# Designing a minibinder against a glutathione S-transferase N-terminal domain-containing protein

The target is a glutathione S-transferase N-terminal domain-containing protein from Thermoleophilia.

Target sequence: MSHPRLFHRWKCPWCAAARQAAGNVEAPVAFVEVPRNRVDRDELEAVSGQRRVPVLVDGDTVVVGSQRIVRHFYATYGDDSFTRSIAELDLEIAALETIERPILDG

Starting binder: VKDLDFMMNNQKPPYSKKRYLMITHRMGTFTFKGKEYTVAGAWATDDKGESQIIGWAVIDANDKEYEPNEDIEFSEDDYIEIYKILQ

Folding the sequences together gives this model.
């Protein structure tokens, strides 16, 4: 099985959060840099159904959005020191699903 | 000051193996030359409560991202205000 792939842009703050989470748990991640213009992101749309970053592909799992990706890294690769962070992320993710947010990703 | 230098130099955010237990996002509105932008930042906080900005962006109402020093030119005072918004 190949390493998780993180579709990202270097200057995107939501991508920076996902990259930092990978580092926090020492996950071996392949970074796939996407074009600046969303219309040029055909590969990303093919794997995720949309053109915004960050997106993590980890085996059969496709995770869209920085909060969900951070939670995925902590839950899948983290130790017990991340338990509180996961609980807080669960609250943030639940709030995002109930409150309309106009800007979530890059 | 270090966070401000990072923002002003428009450098690649570092990939860090330091253990940051919390990652948070901040957003706010910044008006520049009569136009309203959303500024967004990501903060990483370590187990001692010390935080640093690890990435930021400028986005208009049409969801278009602007690259500082290419698409949009901010003064030092503008960067200071954006940093305050992202606290």
């Amino acid at each position: 099985m190949s390493h998780p792939r993180l579709f990202h842009r270097w200057k995107c703050p939501w991508c920076a959060a996902a990259r930092q989470a990978a580092g926090n748990v020492e996950a071996p991640v392949a970074f796939v840099e996407v074009p600046r213009n969303r219309v040029d992101r055909d590969e990303l749309e093919a794997v995720s159904g949309q053109r915004r970053v960050p997106v993590l592909v980890d085996g059969d799992t496709v995770v869209v959005g920085s909060q969900r990706i951070v939670r995925h890294f902590y839950a899948t690769y983290g130790d017990d020191s991340f338990t509180r962070s996961i609980a807080e992320l669960d609250l943030e993710i639940a709030a995002l699903e109930t409150i309309e947010r106009p800007i979530l990703d890059g | 000051v270090k966070d401000l230098d990072f923002m002003m130099n428009n450098q690649k955010p570092p990939y860090s193996k330091k253990r940051y237990l919390m990652i948070t996002h901040r957003m706010g509105t910044f008006t520049f030359k009569g136009k309203e932008y959303t500024v967004a930042g990501a903060w990483a906080t370590d187990d001692k409560g010390e935080s640093q900005i690890i990435g930021w962006a400028v986005i208009d109402a049409n969801d278009k991202e602007y690259e500082p020093n290419e698409d949009i030119e901010f003064s030092e005072d503008d960067y200071i205000e954006i940093y305050k918004i992202l606290q």

All structures here are computed, so every effect on binding is a prediction, not a measurement.

## Round 1: Y15L/I54T

The double swap Y15L/I54T is predicted to be strongly deleterious, so the starting binder remains the parent, the best design so far. In the parent, loop residue Y15 lies against target R19 and G23, while I54, on the third strand, covers target A16 and Q20. The variant cannot be placed reliably on the target, leaving no new contacts to show which swap matters more.

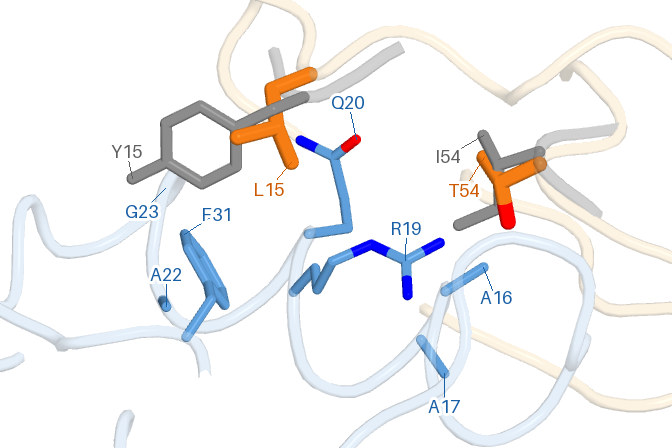
Y15L/I54T, with old side chains in gray, new ones in orange and target residues, including A16, R19, Q20 and G23, in blue. Dashes in these pictures mark polar contacts in a single prediction; the text counts only contacts that most of the models share.

## Round 2: A40L/I54Q

A40L/I54Q underperforms the parent in silico. On the binder's second strand, L40 keeps alanine's contact with target W14 and also reaches L104. Binder Q54 still rests on target A16 and Q20. The leucine may be too bulky, or a polar amide may suit this patch less well than isoleucine.

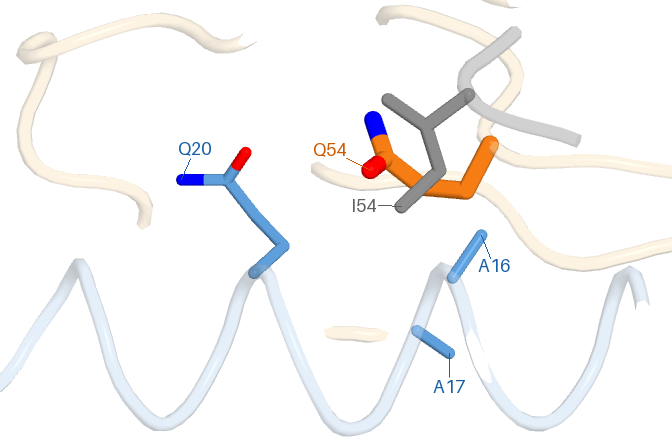
I54Q beside target A16, A17 and Q20.

## Round 3: N10Q/I54N

With N10Q/I54N, the modelled interface deteriorates. Binder loop position 10 only grazes target K11 with either amide. The shorter, polar N54 largely withdraws from target A16 and Q20, and other binder residues lose contacts with target G23, Y74 and D79. Poorer packing at binder position 54 seems the likelier cause.

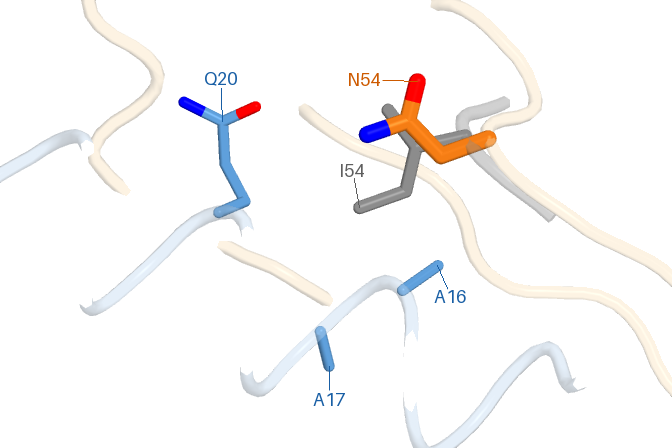
I54N facing target A16, A17 and Q20.

## Round 4: R19Q/I59V

R19Q/I59V comes out behind in the prediction. The binder's loop residue R19 forms a salt bridge with target D79, hydrogen-bonds to S81 and leans on F82. Glutamine trades all this for a hydrogen bond to the backbone of target N24. On the third strand, shortening I59 to valine gives up steady contact with target W14, so either swap could be costly.

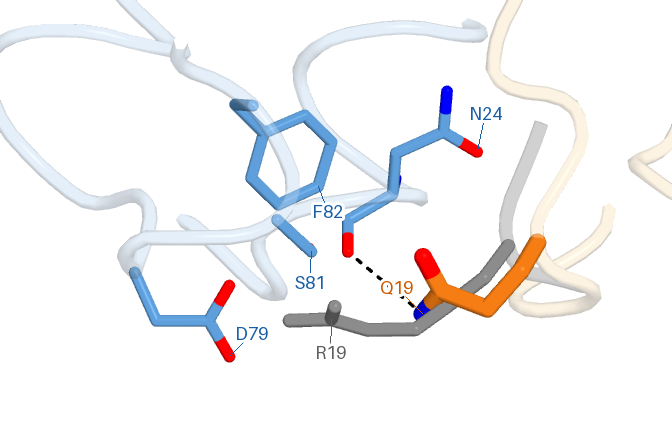
R19Q with target N24, D79, S81 and F82.

## Round 5: A42G

A42G is predicted to be harmful. This second-strand alanine sits against target P13, which glycine hardly reaches, and binder E67 also loses its salt bridges to target R9 and R36. The methyl group probably provides a close fit, and the flexibility of glycine may loosen the strand as well.

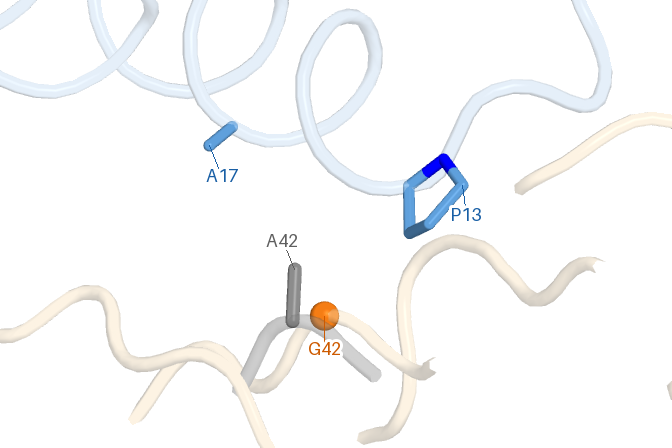
A42G next to target P13 and A17.

## Round 6: I54N/I59M

The pair I54N/I59M is predicted to be deleterious. Binder N54 now hydrogen-bonds to target Q20 in place of the isoleucine's packing, while M59 stays on target W14. Elsewhere the binder gains hydrogen bonds to target K11 but loses contacts with Y74, F82 and S85. The new polar bonds apparently do not repay those losses.

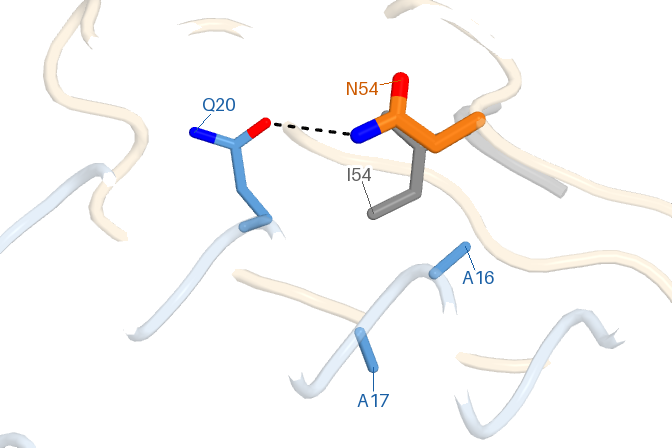
I54N near target A16, A17 and Q20.

## Round 7: W56L

W56L underperforms in silico. Both side chains at this third-strand position merely brush target K11 and P13, and binder A57 even gains contact with target W14. The contacts do not explain the result; the tryptophan may support the binder's own fold.

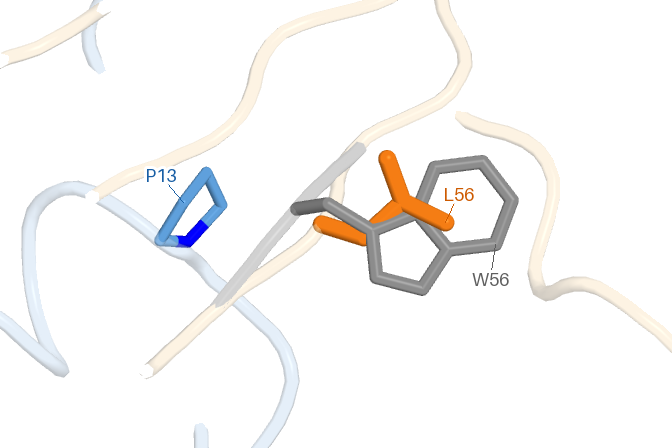
W56L alongside target P13.

## Round 8: L21Q/E67W

L21Q/E67W is predicted to be neutral, and the parent stays. On the first strand, Q21 keeps leucine's contact with target F82 but exchanges a backbone hydrogen bond to target S85 for bonds to Y74 and S81. Binder loop residue W67 still lies against target K11 and R36, without glutamate's salt bridges to these residues and R9. Its broad ring may offset the lost charge pairing, or the two swaps may cancel.

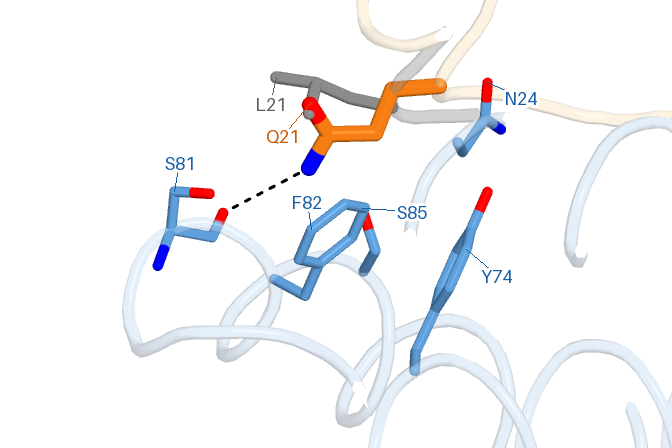
L21Q among target Y74, S81, F82 and S85.

## Round 9: E65M

E65M is predicted to be beneficial, and the variant becomes the parent. This binder loop position gives up a salt bridge to target R9 and settles against target C12, P13 and W14. A flexible, nonpolar side chain covering that hydrophobic patch seems to be worth more than the ion pair.

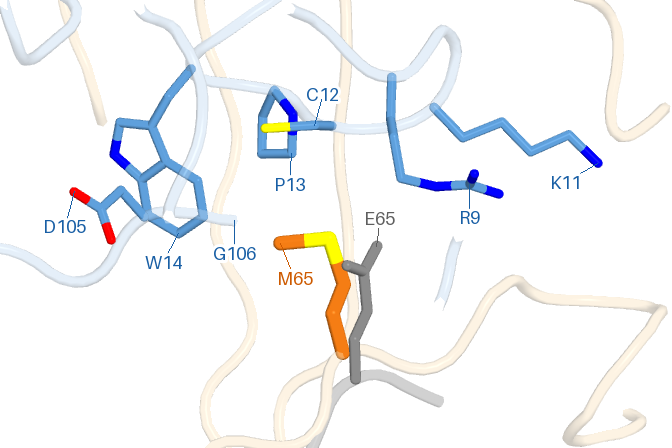
E65M with target R9, C12, P13 and W14.

## Round 10: K17R

K17R comes out level with the new parent in the prediction and is not kept. The binder's loop lysine only skims target G23, and arginine finds no lasting partner. A swap that conserves charge at the edge of the interface plausibly changes little.

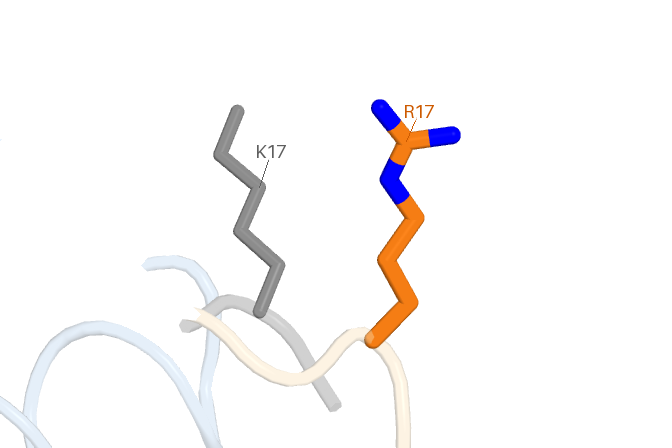
K17R, with the old binder overlaid on the new pose and no target residue near enough to draw.

## Round 11: Y15F

Y15F is predicted to be harmless but offers no gain, so tyrosine stays. The binder's ring still rests on target R19 and G23, although contact with target F31 lapses. This suggests that the hydroxyl is dispensable.

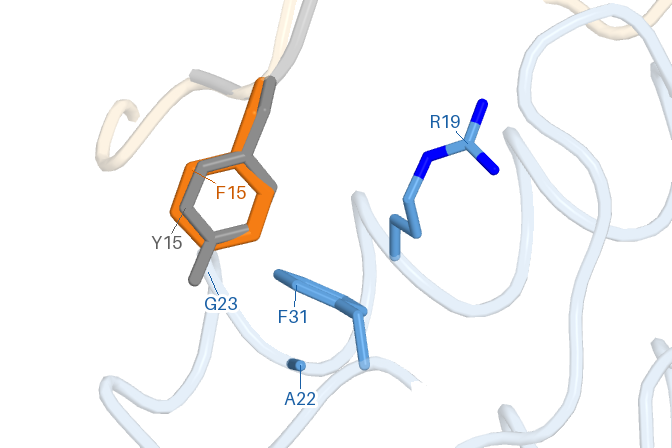
Y15F beside target R19, G23 and F31.

## Round 12: S16V/A40E

The modelled interface deteriorates sharply with S16V/A40E. Binder loop position 16 keeps its backbone hydrogen bond to target Q20. Binder E40 stays against target W14, adding a hydrogen bond to it and a salt bridge to target R101. However, binder I59 and M65 both lose hold of W14, and M65 also leaves target P13. The carboxylate probably disrupts a nonpolar cluster that matters more than the new bonds.

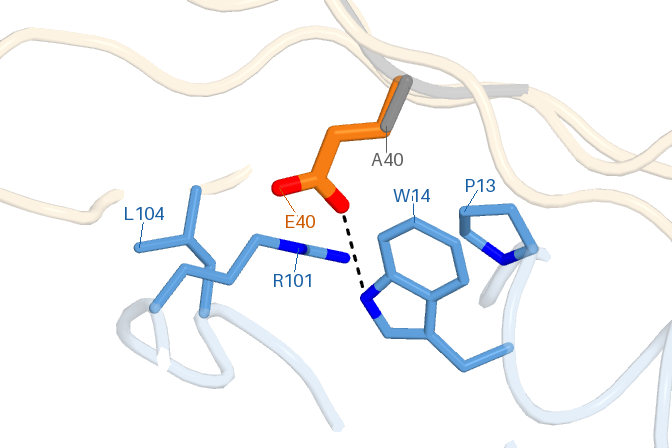
A40E among target P13, W14, R101 and L104.

## Round 13: R19V/E67I

R19V/E67I falls behind the parent in the prediction. Binder V19 makes backbone hydrogen bonds to target N24 and Y74, but arginine's contacts with target D79, S81 and F82 are gone, as they were with glutamine. Binder I67 still touches target K11 but cannot form the salt bridge to R9. Both lost charge pairs may contribute.

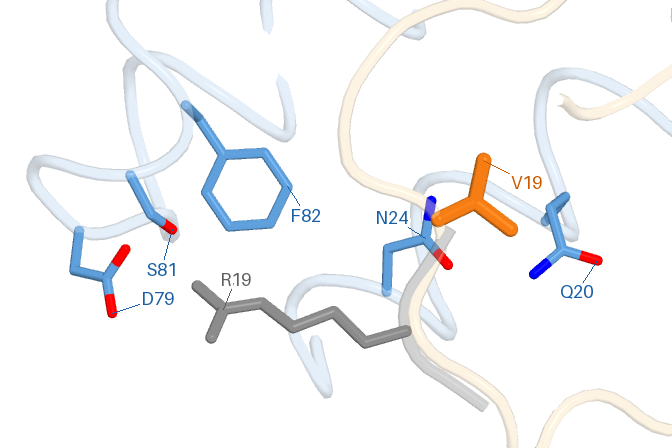
R19V near target N24, D79, S81 and F82.

## Round 14: Y20H/M65Q

Y20H/M65Q is predicted to be harmful. In the parent, loop residue Y20 lies on target Q20 and uses its backbone to bond to N24 and Y74; histidine shifts to target S81 and F82, which binder R19 releases. Binder Q65 leaves target C12, P13 and W14 for a hydrogen bond to the backbone of D105. This fits a nonpolar preference at binder position 65, though the rearranged loop could also be responsible.

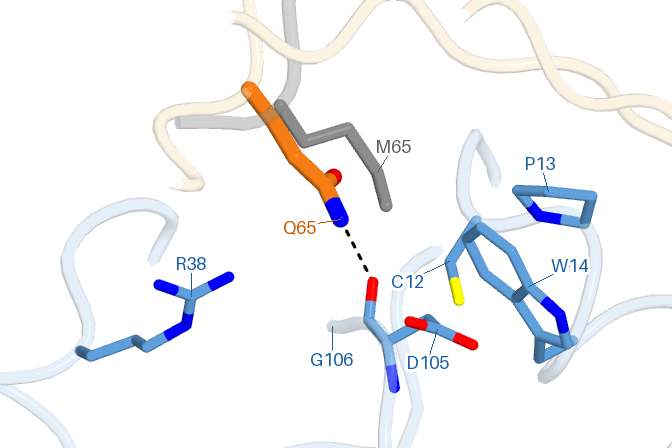
M65Q with target C12, P13, W14 and D105.

## Round 15: Y20D

On its own, Y20D underperforms in silico. Aspartate hydrogen-bonds to target S81, while tyrosine's contacts with target Q20, N24 and Y74 disappear. Binder R19 loses its own bond to S81, and binder Y15 slips off target R19 and F31. The tyrosine probably helps position the whole loop.

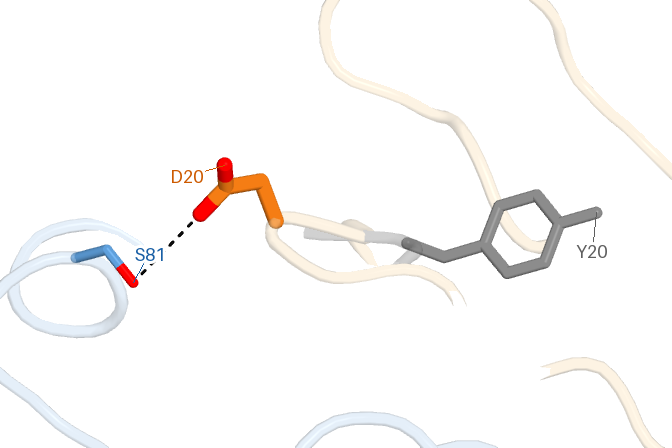
Y20D beside target S81, with the old binder overlaid on the new pose.

## Round 16: L21H/E67R

L21H/E67R comes out far behind in the prediction. Binder H21 retains the backbone hydrogen bond to target S85 but loses leucine's contact with F82. Binder R67 stays against target K11, forfeits the salt bridge to R9 and brings a positive charge close to R36. Repulsion from this basic patch is a likely cost, possibly compounded by the lost packing.

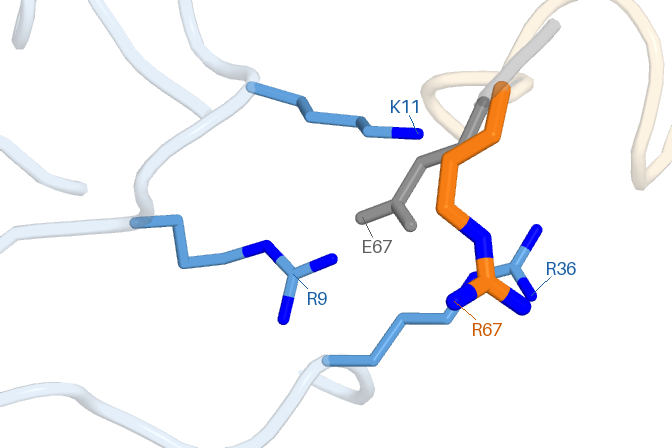
E67R facing target R9, K11 and R36.

## Round 17: P13T/K84R

P13T/K84R outperforms the parent in silico, and both swaps are carried forward. The binder's loop proline rests on target W10, whereas threonine only grazes target W10 and R19. Position 84, in the binder's second helix, has no steady target contact before or after. Elsewhere, binder Y15 gains contact with target Q20 and binder M27 with target I103, while binder K64 ends up near the like-charged target R36. The swapped residues' own contacts do not explain the gain, which may be indirect.

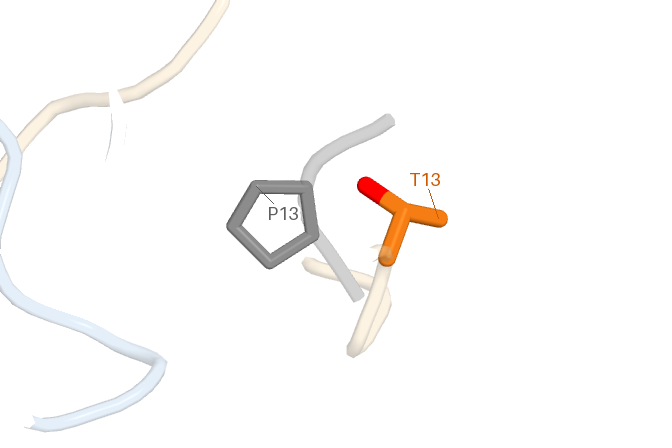
P13T, with the old binder overlaid on the new pose and no target residue within drawing range.

## Round 18: H25Y/K64E

With H25Y/K64E the modelled interface improves, giving a new parent. On the first strand, Y25 preserves histidine's contact with target W14 and hydrogen bond to S66, and also reaches A17 and Q67. In the binder's loop, K64E removes the positive charge near target R36 and forms a salt bridge with target R38, which binder D63 gives up. Fuller packing and better charge matching are both plausible contributors.

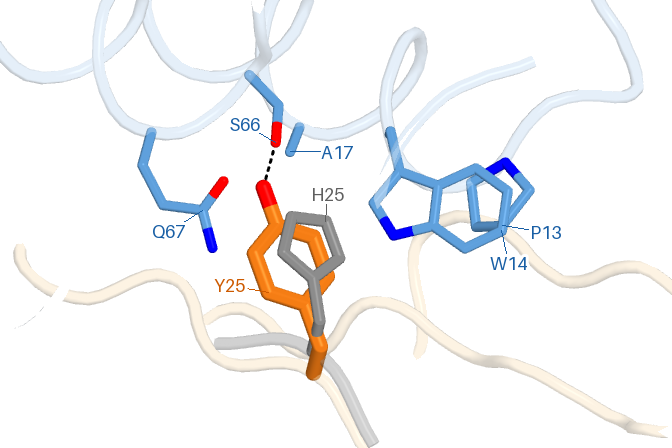
H25Y among target W14, A17, S66 and Q67.

## Round 19: Y20T/I23L

Y20T/I23L is predicted to be deleterious. Binder T20 keeps the backbone hydrogen bond to target N24 and adds one from its side chain, but no longer covers Q20. On the first strand, L23 retains target Q20, A21 and V70 while losing A17. Other contacts also lapse, including the salt bridge from binder E64 to target R38. Either change of shape could loosen the fit.

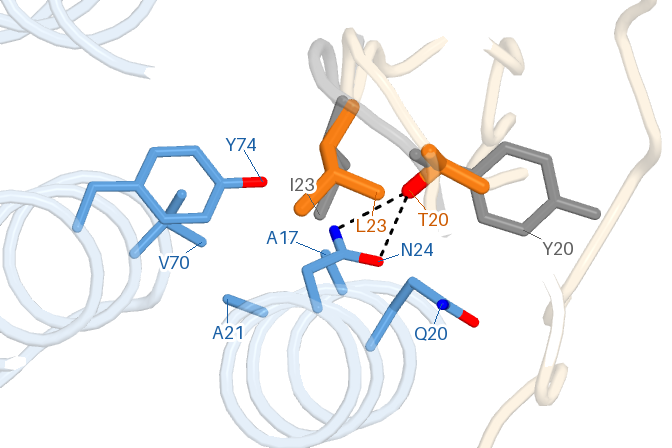
Y20T/I23L with target A17, Q20, A21, N24 and V70.

## What this target wants from a binder

The best design is the parent from round 18. It carries P13T/H25Y/K64E/E65M/K84R and comes out far ahead of the starting binder in the prediction.

Final binder: VKDLDFMMNNQKTPYSKKRYLMITYRMGTFTFKGKEYTVAGAWATDDKGESQIIGWAVIDANDEMYEPNEDIEFSEDDYIEIYRILQ

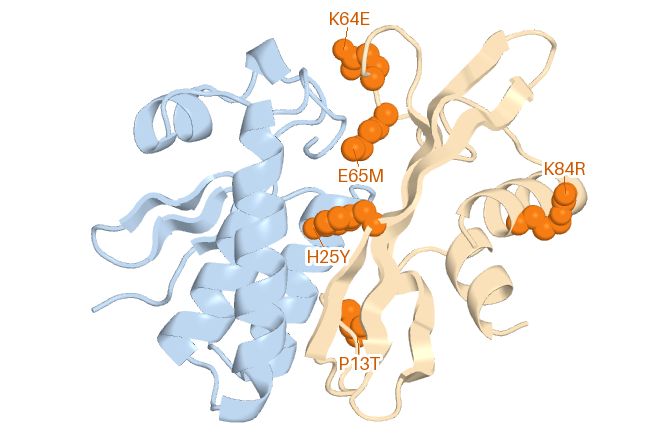
The whole final complex, with the target in pale blue, the binder in pale orange and side chains that differ from the start as orange spheres.

The predictions favor nonpolar cover over target C12, P13 and W14, supplied by binder A40, A42, A57, I59 and M65. Methionine at 65 is the one improvement traced to a single swap, and alanine at 42 does better than glycine. Along the neighboring helical surface of the target, the favored binder has isoleucine at 23 and 54 and tyrosine at 25, although that evidence comes from paired swaps.

In and just beyond the binder's loop near target Q20, the predictions favor keeping an aromatic ring at 15, tyrosine at 20, arginine at 19 to pair with target D79, and a side chain at 21 that reaches target F82. Opposite the target's basic R9, R36, R38 and R52, the best design places acidic D63, E64, E67 and D71. Binder T13 and R84 are favored as a pair, for reasons the contacts leave open.

The models argue against a bulky or charged residue at binder position 40, a polar one at 54 and a positive one at 67, each tested alongside another swap. Across these rounds, variants that gain a hydrogen bond or salt bridge at the expense of close packing usually come out behind in the prediction.